Mutations in a nanobody designed against Marinobacter TusB

The target was the sulfurtransferase complex subunit TusB from Marinobacter: MTSSAVNGKTLPTLHLLNKPPSHPRFRDCLGAVANEDSLLLMESAVIALPDATLALPANTRALRHDCLARGLDEDTQEDVELIDIRGMVELTDRFPRVVSW

The starting nanobody, numbered sequentially along its chain, was: EVQLVESGGGLVQPGGSLRLSCAASGFIDGFQALSWVRQAPGKGLEWIGRIFYSGSAKYNPSLKSLVTISRDNSKNTLYLQMNSLRAEDTATYYCARIPGRGILRGLPQGPGDYWGQGTTVTVSS

All structures and effects were computed predictions, with nothing measured in a laboratory.

1. The first round made P99L in CDR3, where proline grazed target L56, P57 and A58. With this mutation, predicted binding got worse, and the starting design remained the reference. The variant could not be placed reliably on the target. Proline may have mattered more for loop shape than for contact.

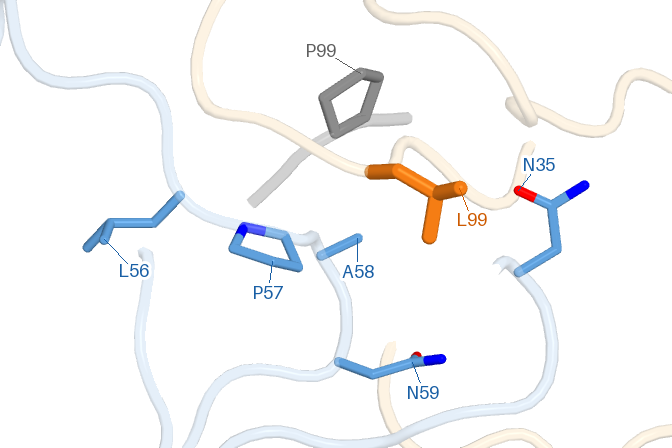
Binder P99L near target L56, P57 and A58, with the old side chain gray, the new one orange and target residues blue. Only one of the repeated predictions is pictured each time, with dashes for its possible hydrogen bonds; the text follows the consensus of the predictions, so the two can differ.

2. F52H replaced a CDR2 phenylalanine that lay against target D79, V80 and E81. Affinity was expected to decrease. No dependable binding geometry emerged. The smaller, more polar histidine probably covered this stretch less well.

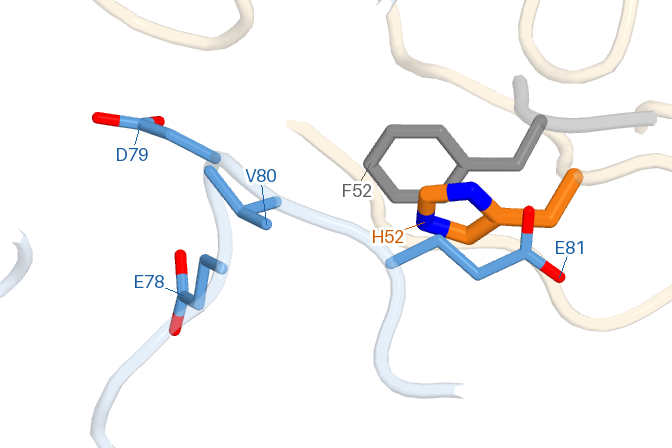
Binder F52H beside target D79, V80 and E81.

3. I28W, F52I and K58H were combined. Binder I28 had touched target P12, F52 had covered D79 to E81, and K58 had met E78 and hydrogen-bonded to the E74 backbone. Modelled affinity decreased relative to the reference. The complex was uncertain, and although losing the F52 ring was a plausible cause, no mutation was isolated.

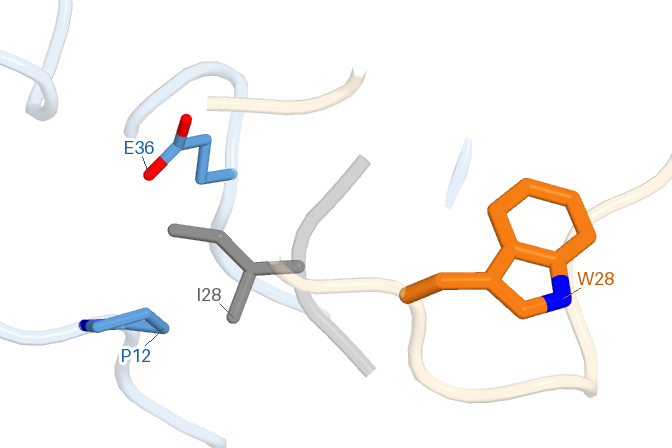
Binder I28W near target P12 and E36.

4. I28Q and Y53E changed the CDR1 contact with target P12 and a CDR2 tyrosine that brushed target E81 and R94. The variant was predicted to perform better than the reference and replaced it. Q28 kept P12, reached target F95 and hydrogen-bonded to the R94 backbone. E53 formed salt bridges with target R61 and R94 and bonded through its backbone to E81. These polar links probably outweighed repulsion from E81, though each mutation's share was unknown.

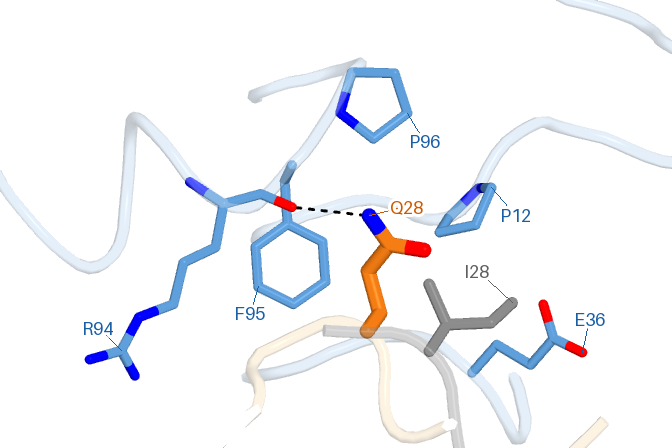
Binder I28Q among target P12, R94 and F95.

5. R97K, R101A and R105H replaced CDR3 arginines that hydrogen-bonded to the target backbone: R97 at N35, R101 at L49, D51 and L54, and R105 at A52. R101 also paired with target D79. Predicted binding got far worse, and the binder had no clear placement. Alanine cannot reproduce arginine's spread of hydrogen bonds, which made R101A a likely but unproven contributor.

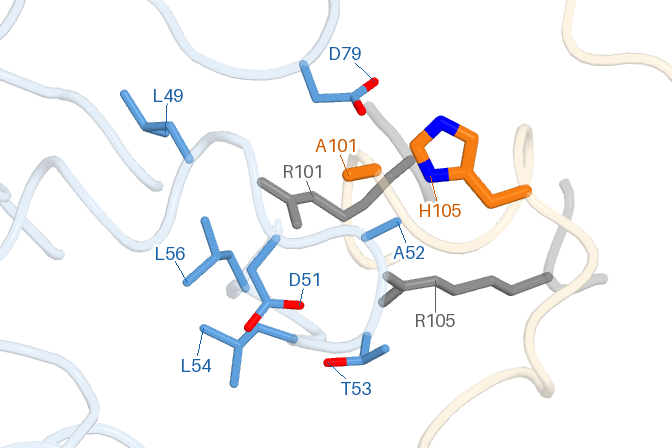
Binder R101A and R105H near target L49, D51, A52, L54 and D79.

6. K58R exchanged a CDR2 lysine that, in the reference, rested against target E78. Affinity was expected to increase, and the mutation was carried forward. R58 kept that contact and hydrogen-bonded to the backbone of target E74 and Q77. Arginine preserved the positive charge, and its longer reach and extra donors probably suited this acidic loop.

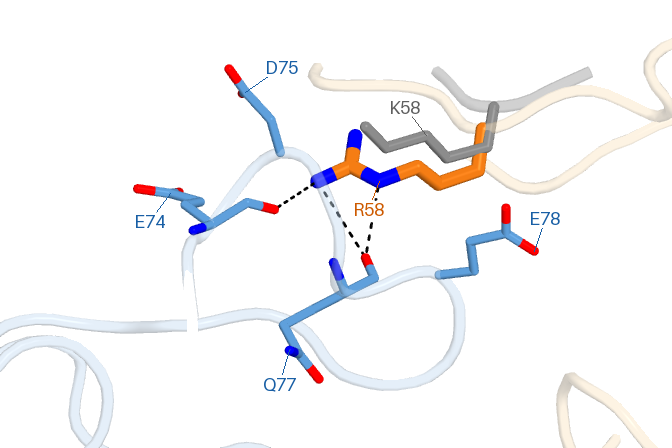
Binder K58R beside target E74, Q77 and E78.

7. E53K reversed the charge of the residue bridging target R61 and R94. Computed affinity fell sharply relative to the reference. K53 retained the backbone bond to target E81 but lost the salt bridges. Elsewhere, binder S54 and R101 lost hydrogen bonds to target E81 and D79, while binder Q32 gained one to R61. The target arginines apparently favored an acidic partner and repelled lysine.

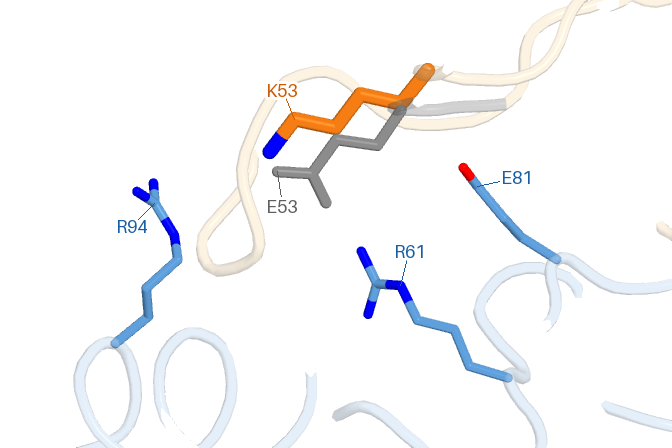
Binder E53K near target R61, E81 and R94.

8. R50S shortened a CDR2 arginine that hydrogen-bonded to the backbone of target D79. The variant was predicted to perform far worse than the reference. S50 made no lasting contact, and hydrogen bonds from binder E53 to target E81 and from binder R58 to target E74 and Q77 disappeared. R50 may have helped seat CDR2 as a whole against the acidic loop.

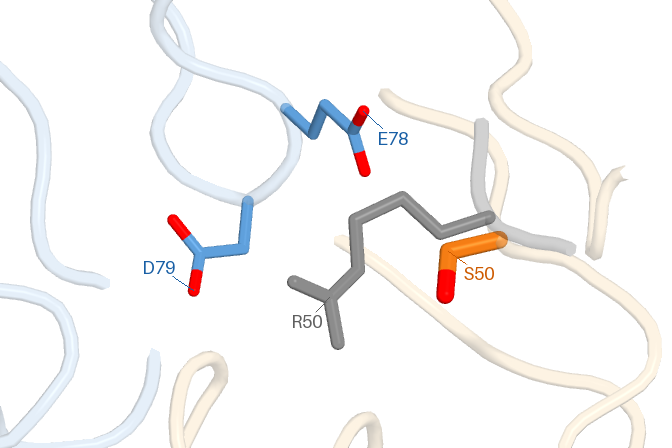
Binder R50S near target E78 and D79.

9. G102T added a side chain at a CDR3 position without persistent target contact. Predicted binding got better, and the variant became the reference. T102 only skimmed target D79, while binder E53 came near the like-charged target E90. These contacts did not explain the gain.

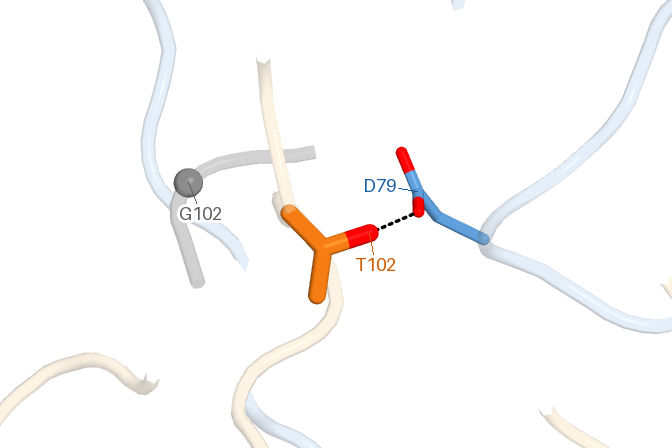
Binder G102T near target D79.

10. G30N and A33P altered CDR1 residues with no stable contact, and G100T altered a CDR3 glycine that grazed target D79. Affinity was expected to rise, and all three were kept. T100 lay against target L56 and D79 and hydrogen-bonded to the L56 and P57 backbone. P33 brushed target A58 and N59, and N30 remained unengaged. Binder R101 gained contact with target A52, while R58 lost its bonds to the target backbone. Threonine's small, branched, polar side chain offered the likeliest explanation, but was not tested alone.

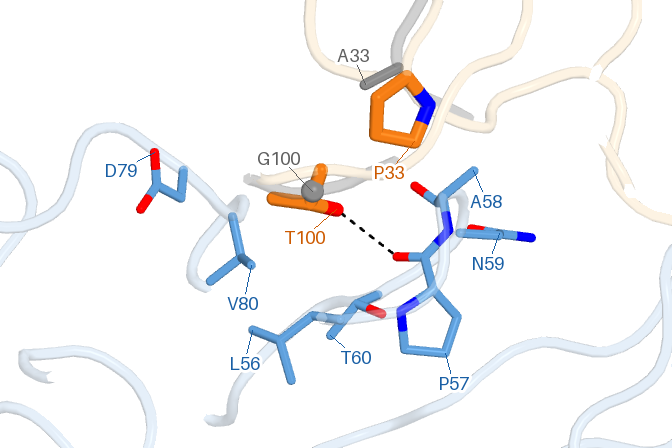
Binder G100T and A33P near target L56, P57, A58, N59 and D79.

11. I98L changed a CDR3 residue in slight contact with target A58. Modelled affinity roughly matched the reference, which was retained. Leucine touched A58 just as lightly, suggesting that either hydrophobic isomer could serve.

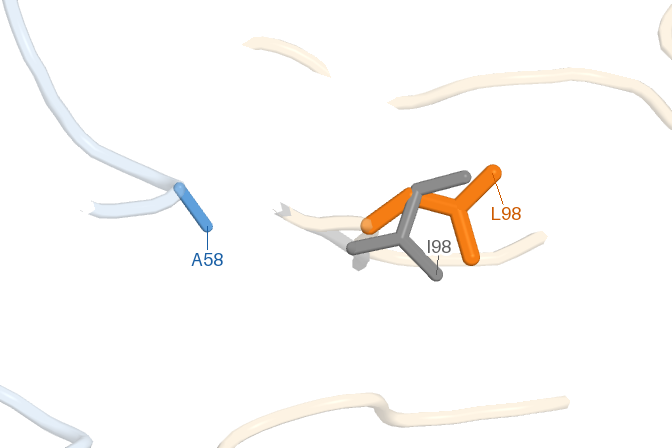
Binder I98L beside target A58.

12. F52Y, E53Y and T100G changed the ring over target D79 to E81, the partner of target R61 and R94, and the link to target L56 and P57. The variant was predicted to perform far worse than the reference. No trustworthy complex was obtained. Undoing earlier mutations at 53 and 100 probably cost polar contacts, and the added hydroxyl at 52 could not be judged separately.

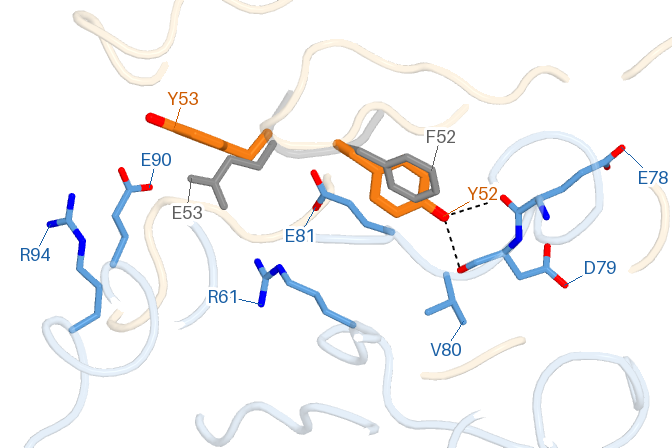
Binder F52Y and E53Y near target R61, D79, V80, E81 and R94.

13. F52N, P99G and Y114T were made together. Binder F52 had covered target D79 to E81, P99 had grazed L56 and A58, and Y114 had hydrogen-bonded to E36. Predicted binding got much worse. N52 reached only E81, G99 brushed only A58, and T114 disengaged. Despite some new contacts elsewhere, binder S54 and T100 lost hydrogen bonds to target E81 and L56. Reduced packing and a looser CDR3 may both have contributed.

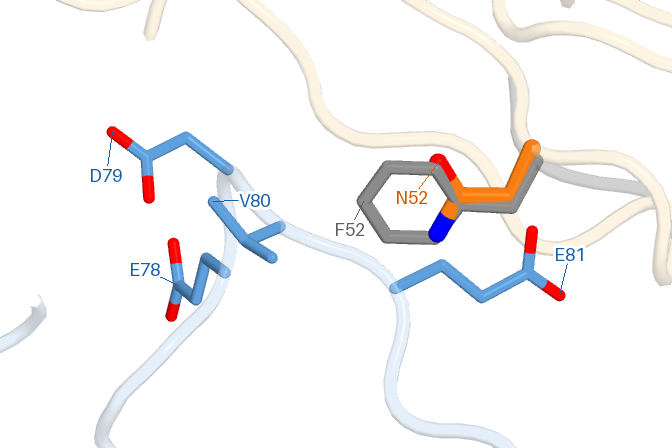
Binder F52N beside target D79, V80 and E81.

14. D29K, F52S and R58D came next. In CDR1, D29 had formed salt bridges with target R61 and R94, hydrogen-bonded to N59 and touched F95, while binder F52 and R58 had lined target E78 to E81. Affinity was expected to drop steeply. The binding mode was unresolved. Both charge reversals would have brought like charges together, plausibly compounding the loss of the ring.

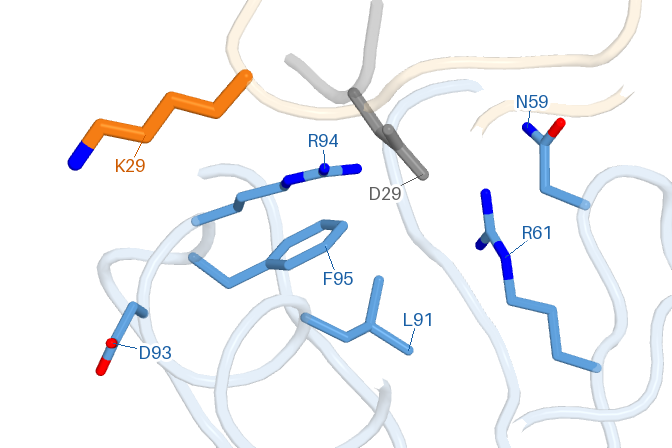
Binder D29K among target N59, R61, R94 and F95.

15. D29V and R97T removed the same aspartate and an arginine that bonded to the target N35 backbone and leaned on A58. Computed affinity decreased greatly relative to the reference, with no reliable arrangement of the chains. Valine could not form salt bridges and threonine probably lacked reach, but their effects were not separated.

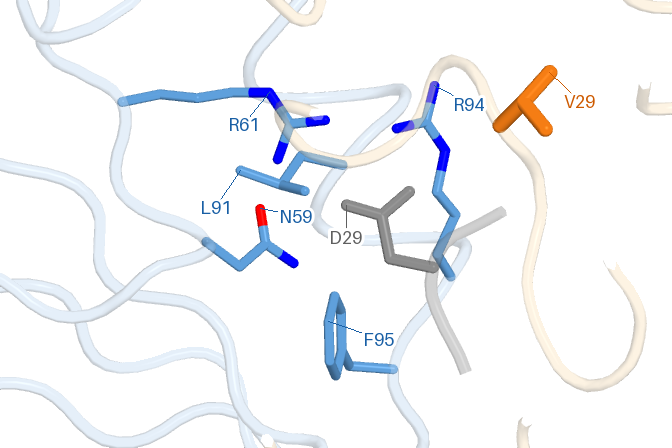
Binder D29V, laid onto the earlier design's pose, near target N59, R61 and R94.

16. F31W, F52L and T100Y changed residues that contacted, respectively, target R94, target D79 to E81, and target L56, P57 and D79. The variant was predicted to fare far worse than the reference. W31 still met R94, but L52 kept only E81 and Y100 only D79. Binder R50 regained its bond to the target D79 backbone, while R101 lost one to target A48. Leucine may have covered too little surface, and tyrosine may have been too bulky for threonine's site.

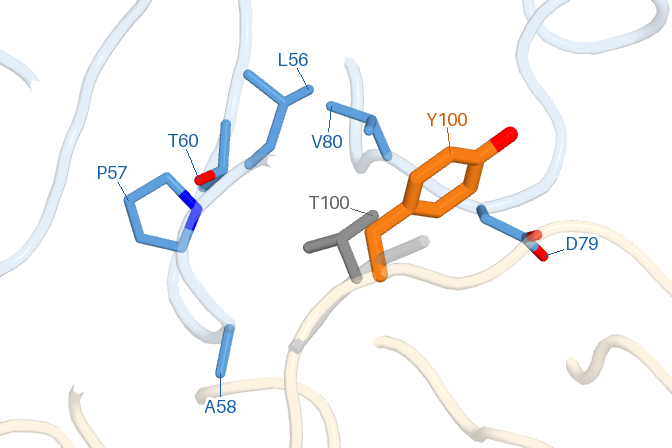
Binder T100Y near target L56, P57 and D79.

17. Q32P, F52Y and Q109L altered a CDR1 contact with target N59, the ring over target D79 to E81, and a CDR3 residue without lasting contact. Predicted binding got far worse, and the binder's position was uncertain. Proline may have distorted CDR1, or the tyrosine hydroxyl, also present in round 12, may have fitted poorly.

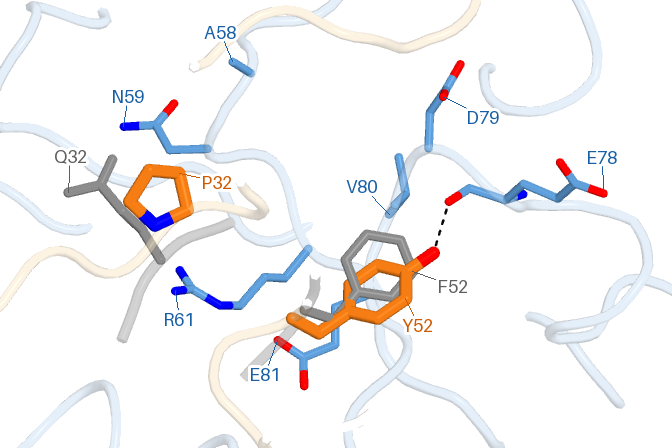
Binder F52Y and Q32P near target N59, D79, V80 and E81.

The best design came from round 10, carried I28Q, G30N, A33P, Y53E, K58R, G100T and G102T, and was predicted to bind far better than the start: EVQLVESGGGLVQPGGSLRLSCAASGFQDNFQPLSWVRQAPGKGLEWIGRIFESGSARYNPSLKSLVTISRDNSKNTLYLQMNSLRAEDTATYYCARIPTRTILRGLPQGPGDYWGQGTTVTVSS

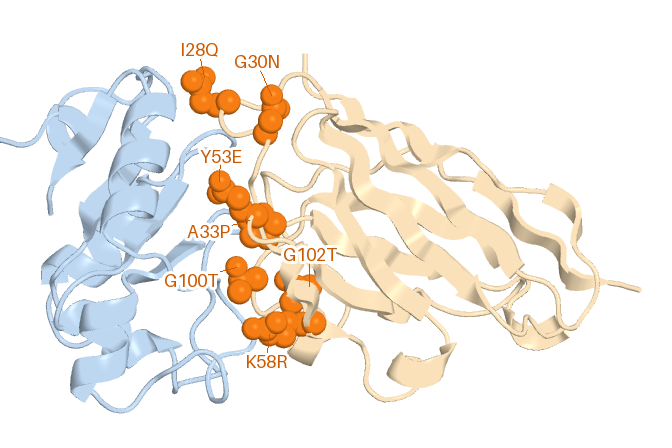
The final complex, with the target pale blue, the binder pale orange and side chains that differ from the start as orange spheres.

Overall, the predictions favored matched charges and hydrogen bonds to exposed target backbone. Acidic binder residues at 29 and 53 faced target R61 and R94, with glutamine at 28 alongside. Along the acidic target loop from E74 to E81, the preferred binder residues were arginine at 50 and 58 and phenylalanine at 52. In CDR3, arginines at 97, 101 and 105 and a compact threonine at 100 bonded to the target backbone, and Y114 bonded to target E36, although these positions were only varied in combinations. Proline at 99 and threonine at 102 were favored despite little contact. The predictions argued against reversing the paired charges, shortening the interface arginines, or replacing F52, since every variant without that phenylalanine fared worse.